The starting design is an 86-residue helical minibinder against the bifunctional adenosylcobinamide kinase/adenosylcobinamide-phosphate guanylyltransferase of Peribacillus tepidiphilus.

Target sequence: MITFVSGGARSGKSSLAEEWALNEFSVRNASGLFYIATSTYQTGTEMNERIRMHQQNRASHWVTIEEPFNLSKAIRDIPCKAVVLIDCLTVWVSNLLFAEHSSEKIQLELRQVFEWVKEKEMSLYLVSNDVNEGVPIKNALVERYIRELEKVHSYSILHSSTVVEVMGGFLFYWKRNGVYHHDVINTI

Starting binder sequence: MKSKEEIVEEYLKRIEAAFEASGGSLSDAEKFREIFVELIKNARDPKVLGEVEKRFLKFLKENGISEEGLVHVQMLLKKAVVEVLR

Computed backbone of the complex, before any changes:
Amino acid sequence: MITFVSGGARSGKSSLAEEWALNEFSVRNASGLFYIATSTYQTGTEMNERIRMHQQNRASHWVTIEEPFNLSKAIRDIPCKAVVLIDCLTVWVSNLLFAEHSSEKIQLELRQVFEWVKEKEMSLYLVSNDVNEGVPIKNALVERYIRELEKVHSYSILHSSTVVEVMGGFLFYWKRNGVYHHDVINTI
Amino acid sequence: MKSKEEIVEEYLKRIEAAFEASGGSLSDAEKFREIFVELIKNARDPKVLGEVEKRFLKFLKENGISEEGLVHVQMLLKKAVVEVLR
């Protein structure tokens, strides 16, 4: 099962994804519980604090992997039937564009991640931020970054069984267990 | 604080990218922009906003996007409206 969790940097989306992943790990008796951090020196302090918290919590079942680039390799090296949390796609796309990866290569990498998760019967939690948070955007890269991030989001949303947006601690389900909702921005 | 014009330009680019990534093929970019601009202009009128949104989603479906492919676009529409209402 693949869950896509969207929200602002301070929305509580990462804490929610961690809570859900930990609960699934316990309930399913999964082979392991993995946190993949996409952080680099250029990432916000929030992700760095989560990495530090996981590393310092010796009672935690979390295994932390720092992988800013090669997500498909990281997933391939994780045992079958594990629970995996990737934090976050926004920073990952920024890393790849800064390293001058082509759009085709980025999309292939993402597809391989999803294929490995399905083949290895994993549960995956994908965390992603709004475009305007966690990444400094310069005029030279703004349009390309926006276009690439929306492509990554589109693929992830389409291929996730659950899609959740976190706003001020409230949850909005865009897809839940393969059922999507096209109701309407009227609830704003 | 962004102007309505800034919100329109930002979200047009994001929604176009999401639409194309979800299988859409845009044959009438001017119509796409016109309906989206009308949606933003009516962000504070829930009845009119709902009517314009239905027209926009219908237009997108007529241009190749599936019902499932609309999810990302609807997320972006919501974000655009929320930003206008701030």

All structures here are predicted, and every binding outcome is computed from them rather than measured.

Binder helix 1 lies along a target helix. Its Arg14 forms salt bridges with target Asp130 and Glu150, while its Ala17 and Ala21 rest against target Arg147, Glu150 and Lys151. Binder helix 4 runs between that target helix and the neighbouring strands. Its His72 hydrogen-bonds to target Glu150 and Ser154, its Val71 and Met75 meet target Ile157 and Trp174, and its Lys78 pairs with target Glu165. Binder helix 3 reaches target Ile185 through Leu49 and Glu53. Every mutation below is in the binder, and this design is the first running best.

## Variant 1

Grafting Leu49 to Trp and His72 to Phe onto the running best greatly loosens its predicted grip, leaving no reliable placement on the target. Leu49 originally touches target Ile185, and His72 hydrogen-bonds to target Glu150 and Ser154. A phenyl ring cannot make those bonds, and tryptophan adds considerable bulk to helix 3. Either could be responsible, and neither is kept.

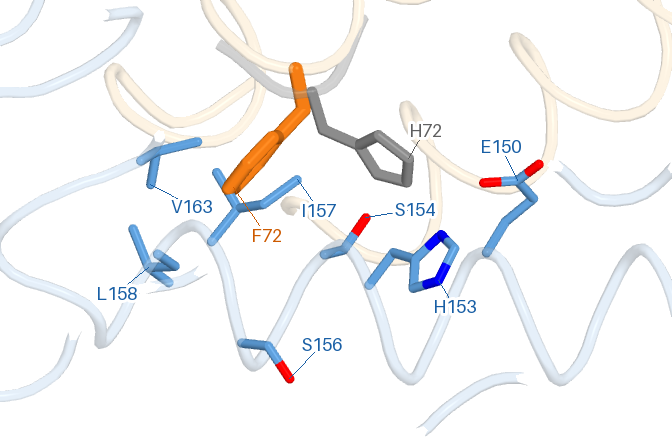
His72 to Phe is laid onto the earlier pose near target Glu150, Ser154 and Ile157, with the old side chain gray, the new one orange and target residues blue. Dashes in these pictures mark polar contacts in a single prediction; only those that persist from model to model count as bonds in the text.

## Variant 2

Given Tyr11 to Lys, Val71 to Asp and Val81 to Met, predicted binding drops steeply, and the model cannot place the binder with confidence. Tyr11 only grazes target Asp130, and Val81 contacts target Ile188. Val71 nestles among target Ile157, Trp174, Lys175 and Tyr180, a largely nonpolar setting where a carboxylate would be costly to bury. That is a plausible cause, though the mutations are not separated. All are dropped.

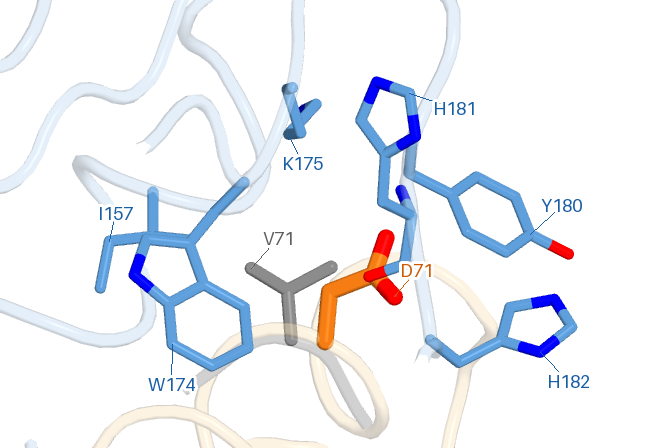
Val71 to Asp is laid onto the earlier pose beside target Ile157, Trp174 and Tyr180.

## Variant 3

For Val71 to Ser, the predicted binding outlook is strongly negative. Once again no dependable complex emerges, this time from a single mutation. Serine is uncharged, so charge cannot be the whole problem at this position. Both serine and aspartate remove the nonpolar surface that valine presents to target Ile157, Trp174 and Tyr180, which suggests that this patch needs a hydrophobic partner. Val71 stays.

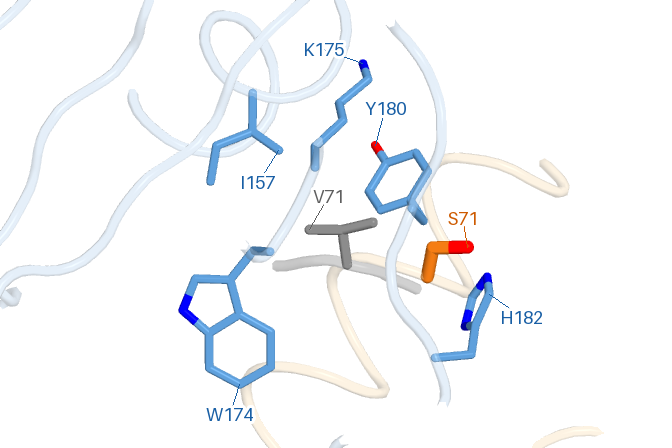
Val71 to Ser is shown with target Ile157, Trp174 and Tyr180.

## Variant 4

For the binder in complex, Glu53 to Lys with Gln74 to Leu is predicted to enhance affinity. On helix 3, Glu53 simply leans on target Ile185, whereas lysine hydrogen-bonds to its backbone and reaches target Ile188. On helix 4, leucine preserves the contact of Gln74 with target Trp174 and adds Ile185. Better coverage of the target's hydrophobic C-terminal stretch may outweigh a lost contact between binder Val71 and target Lys175. The pair enters the running best with shared credit.

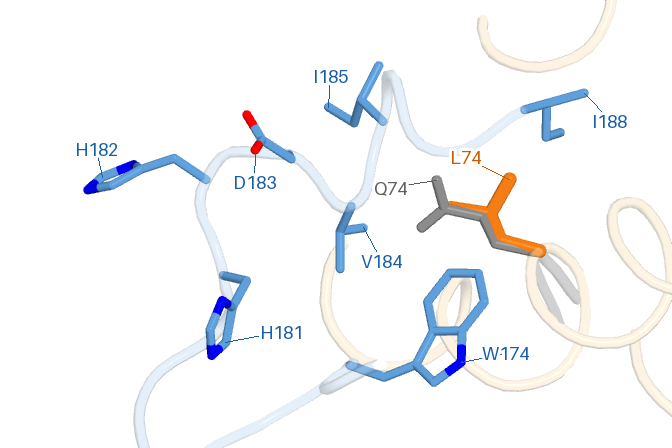
Gln74 to Leu is shown beside target Trp174, Val184 and Ile185.

## Variant 5

Should Ala21 to Ser, Glu67 to Arg and Met75 to Ile be adopted, the target is expected to be held far more weakly. The modelled placement becomes unreliable. In the running best, Ala21 touches target Lys151, Glu67 just brushes target Ile185, and Met75 extends to target Ile157, Val163 and Trp174. Shorter, branched isoleucine may not fill that space as flexible methionine does, but the other mutations could also matter. None carries forward.

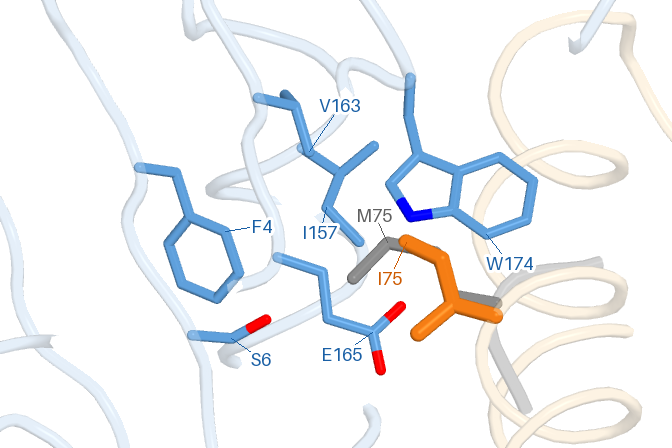
Met75 to Ile is shown among target Ile157, Val163 and Trp174.

## Variant 6

With Glu68 to Met, Lys78 to Arg and Val82 to Ile, computed binding comes out about equal to the running best. Met68 retains target Tyr180 and adds Lys175. Arg78 preserves the salt bridge to target Glu165 and the contact with Trp174, and also touches Ile188. Neither residue at 82 steadily meets the target. Arginine appears to do much the same job as lysine, and the added contacts bring no net gain. The running best stands.

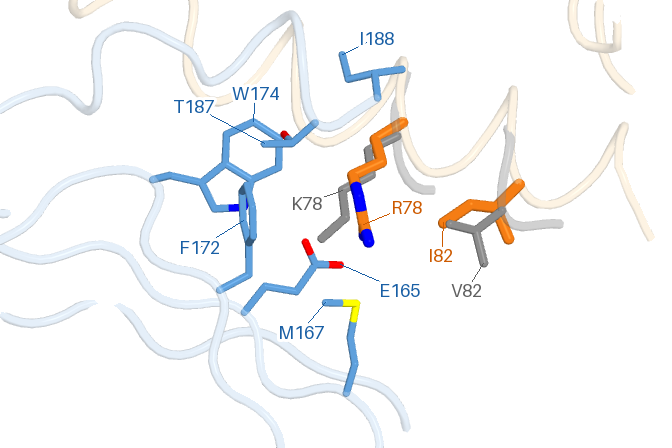
Lys78 to Arg and Val82 to Ile are shown near target Glu165, Met167, Trp174 and Ile188.

## Variant 7

Introducing Lys61 to Val loosens the binder's predicted grip. Neither side chain at this helix 3 position has a lasting target contact, yet the binder adopts a different pose. Direct contacts do not explain the loss. Valine favors helices less than lysine does, so an effect on the binder's own structure is possible. Lys61 is retained.

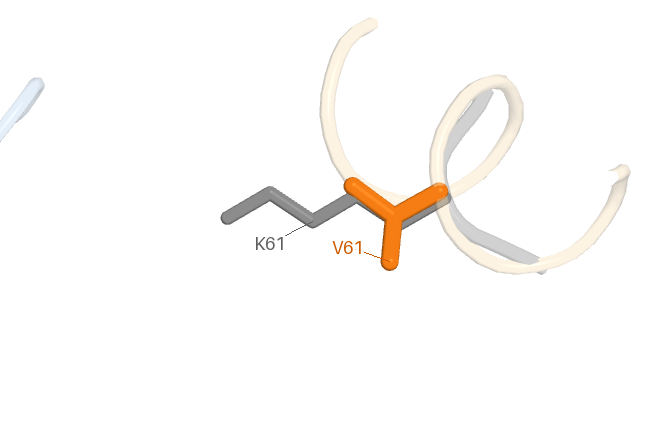
Lys61 to Val is shown with the old binder laid onto the new pose and no target residue close enough to draw.

## Variant 8

Given Glu68 to Gln, modelled binding stays about level. Glutamine lies against target Tyr180 just as glutamate does. The two have nearly the same shape, so the negative charge seems to contribute little at this spot on helix 4. The running best keeps Glu68.

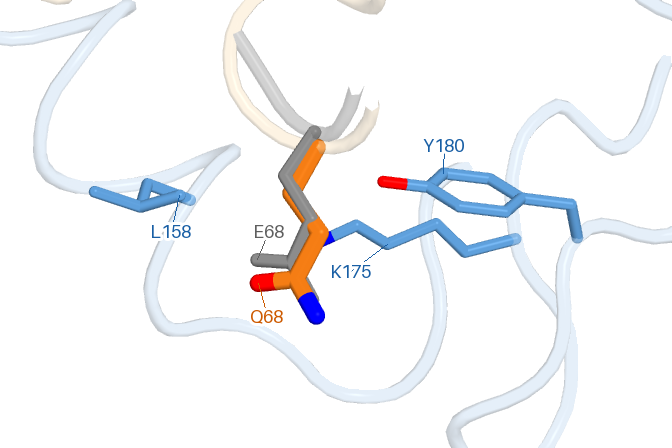
Glu68 to Gln is shown near target Leu158, Lys175 and Tyr180.

## Variant 9

The computed outlook for Leu77 to Ile is likely neutral. Both isomers touch target Ile188 from helix 4. This nonpolar contact with the target's last residue apparently tolerates a change in branching, and Leu77 remains.

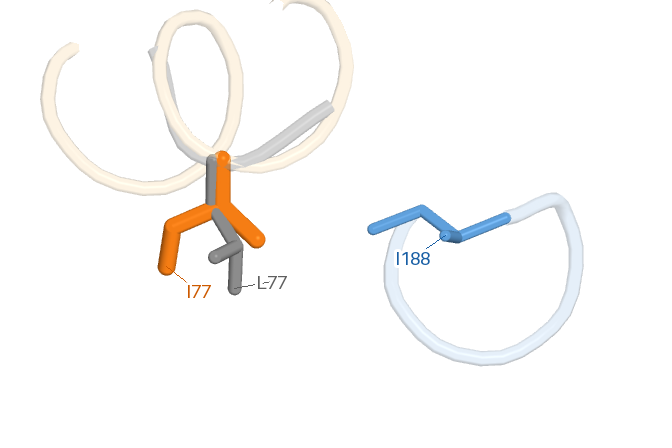
Leu77 to Ile is shown next to target Ile188.

## Variant 10

In the complex, Ala18 to His with Lys78 to Ile is predicted to reduce affinity sharply. No trustworthy binding arrangement is found. Ala18 sits at the fringe of target Glu150 and Ser154, where a ring might crowd the opposing helices. Isoleucine at 78 cannot form the salt bridge to target Glu165 and has less reach along Trp174. The two effects cannot be told apart, and both mutations are discarded.

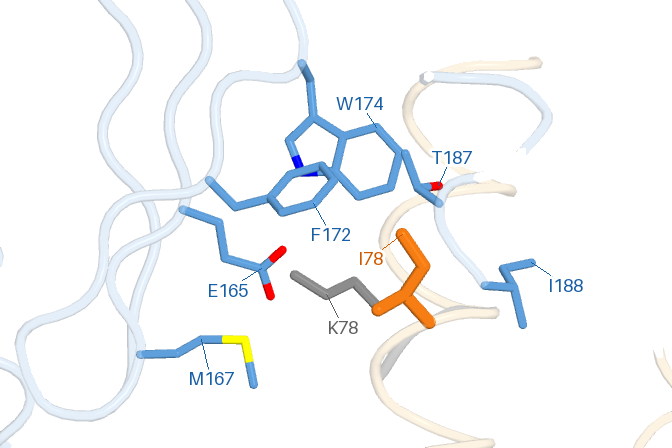
Lys78 to Ile is laid onto the earlier pose near target Glu165, Met167, Phe172 and Trp174.

## Variant 11

Should Ser22 to Lys and Lys79 to Arg be adopted, the predicted hold on the target becomes much weaker. Ser22 lightly touches target Ser154, while Lys22 finds no stable partner. Lys79 sits at the edge of target Ser6, Asp130 and Glu165, but Arg79 instead contacts Val131 and forms a salt bridge with Glu150. The pose shifts, and binder Leu76 loses target Glu150. A new salt bridge may be a poor trade if it displaces the helix, although Lys22 could share the blame. Neither is kept.

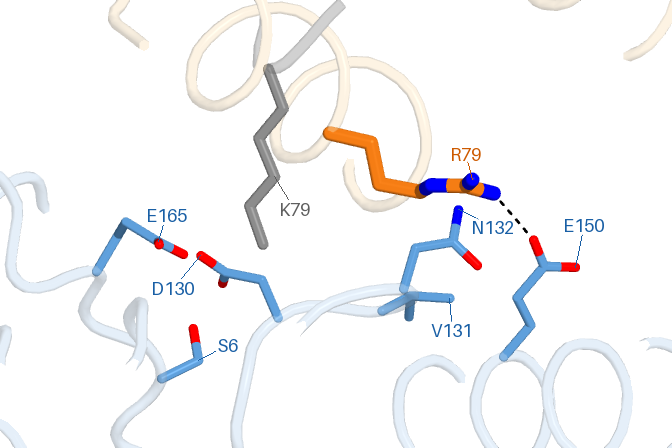
Lys79 to Arg is shown among target Ser6, Asp130, Val131, Glu150 and Glu165.

## Variant 12

With Ser22 to Asn, predicted binding comes out stronger than for the running best. The slightly longer side chain turns a glancing contact with target Ser154 into a hydrogen bond. Elsewhere, binder His72 gives up its own bond to Ser154, Arg14 no longer rests against target Glu150, and Met75 loses target Ile157. The gain belongs to this one mutation, probably because its amide has the right reach for the hydroxyl. Asn22 joins the running best.

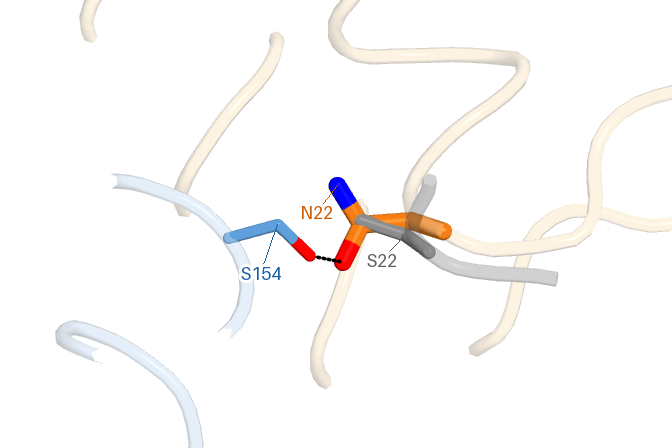
Ser22 to Asn is shown facing target Ser154.

## Variant 13

Grafting Ala18 to Asn and Lys79 to Gln onto the running best greatly weakens its modelled grip. In the current complex, Lys79 hydrogen-bonds to target Ser6 and forms salt bridges with Asp130 and Glu165. Neutral glutamine loses these and bonds to the backbone of target Val131, with the binder in a different pose. Asn18 loses even alanine's faint contact with target Glu150. Removing the charge between two acids is a likely cause, though it is not isolated. Both mutations are dropped.

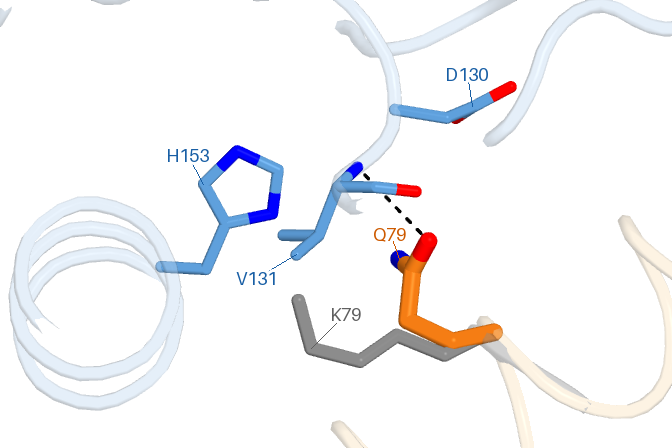
Lys79 to Gln is shown near target Asp130, Val131 and His153, with the old binder laid onto the new pose.

## Variant 14

Given Lys53 to Glu, Glu68 to Gln and Leu74 to Arg, predicted binding rises. Position 53 returns to its starting residue and no longer steadily contacts the target. Gln68 keeps target Leu158 but leaves Tyr180. Arg74 stays on target Trp174 and also reaches Val184. Binder Met75 regains target Ile157, while Lys78 loses its salt bridge to target Glu165.

Arginine's long chain and flat charged tip suit an aromatic neighbour, and Glu68 to Gln was neutral earlier. Arg74 is therefore a plausible contributor, but it is not tested alone. All three mutations carry forward.

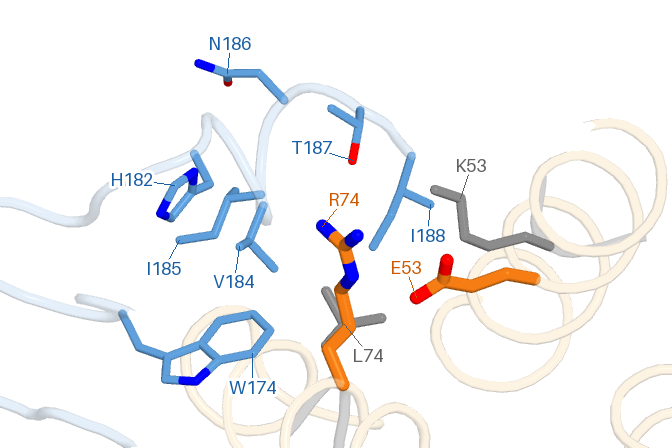
Leu74 to Arg and Lys53 to Glu are shown near target Trp174, Val184 and Ile185.

## Variant 15

For His72 to Val, the binding outlook is computed to be strongly negative. Histidine hydrogen-bonds to target Glu150 and fits against His153, Ser154 and Ile157. Valine retains only Ile157. Together with the phenylalanine in variant 1, this suggests that the site needs hydrogen bonding as well as bulk. His72 stays.

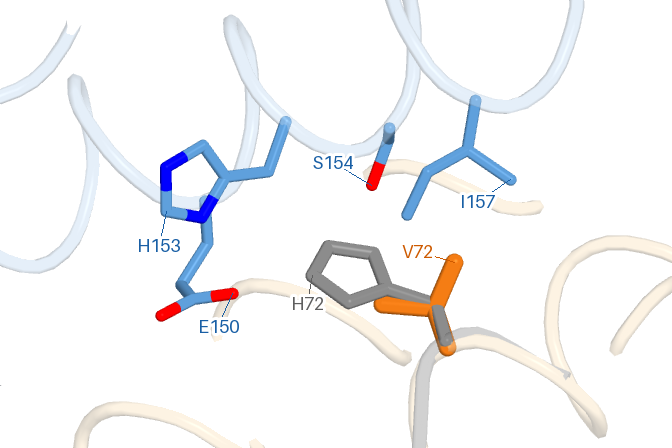
His72 to Val is shown with target Glu150, His153, Ser154 and Ile157.

## Variant 16

For the bound minibinder, Leu57 to Val with Arg86 to Gln is predicted to be roughly affinity-neutral. Neither position, on helix 3 and at the chain's end respectively, engages the target steadily before or after. Binder Met75 gains target Glu165 and Lys78 bonds to the backbone of target Thr187, while Arg14 loses target Ile146. These small rearrangements seem to balance, and the running best is unchanged.

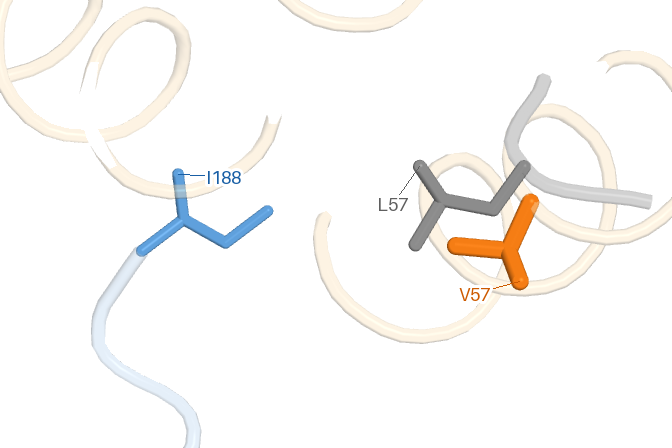
Leu57 to Val is shown near target Ile188.

## Variant 17

Should Lys54 to Tyr and Leu57 to Phe be adopted, the target is expected to be held more weakly. Lys54 skims target Thr187, Leu57 has no regular target partner, and neither new ring finds one. Binder Arg14 gains a hydrogen bond to the backbone of target Asp130, so the contacts do not account for the decline. The rings may disturb the binder around helix 3. They are not kept.

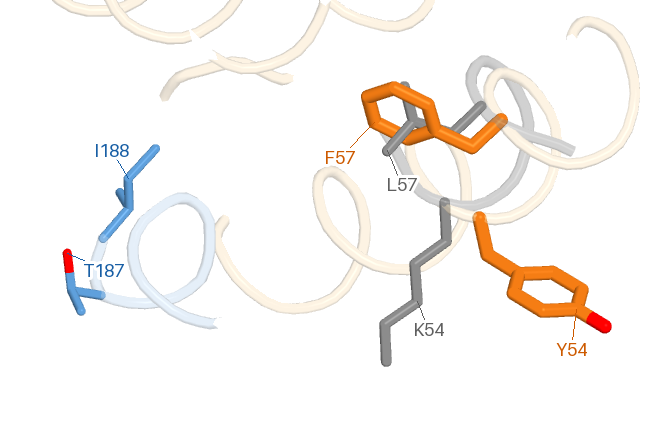
Leu57 to Phe and Lys54 to Tyr are shown near target Thr187 and Ile188.

## The best design and what the target wants

Variant 14 is the best overall, with a confidently modelled interface and far better predicted binding than the start. Its net mutations are Ser22 to Asn, Glu68 to Gln and Gln74 to Arg.

Final binder sequence: MKSKEEIVEEYLKRIEAAFEANGGSLSDAEKFREIFVELIKNARDPKVLGEVEKRFLKFLKENGISEQGLVHVRMLLKKAVVEVLR

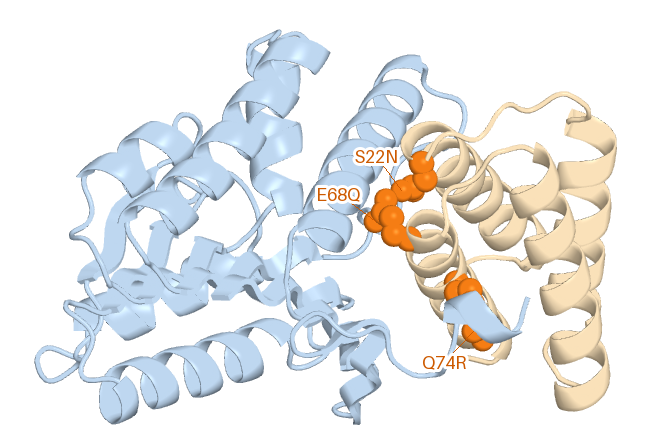
The final complex shows the target in pale blue, the binder in pale orange and the side chains that differ from the start as orange spheres.

The predictions favor an interface centred on binder helix 4. Single mutations support hydrophobic Val71 against target Trp174 and Tyr180, and a hydrogen-bonding His72 against target Glu150. Evidence from combined mutations favors flexible Met75 among target Ile157, Val163 and Trp174, long Arg74 and Lys78 side chains along Trp174, and positively charged Lys79 between target Asp130 and Glu165.

On helix 1, the predictions favor the amide of Asn22 facing target Ser154. Binder Lys13 and Arg14 pair with target Glu143 and Asp130, and Ala17 and Ala21 fit against the target helix, though none of these four is tested alone. Positions 68 and 77 tolerate conservative swaps.

The predictions argue against small polar residues at 71, nonpolar replacements at 72 and valine at 61. More tentatively, they discourage enlarging Ala18, replacing Met75 or Lys79, shortening Lys78, and putting aromatic rings at 54 and 57, where they find no target surface to hold.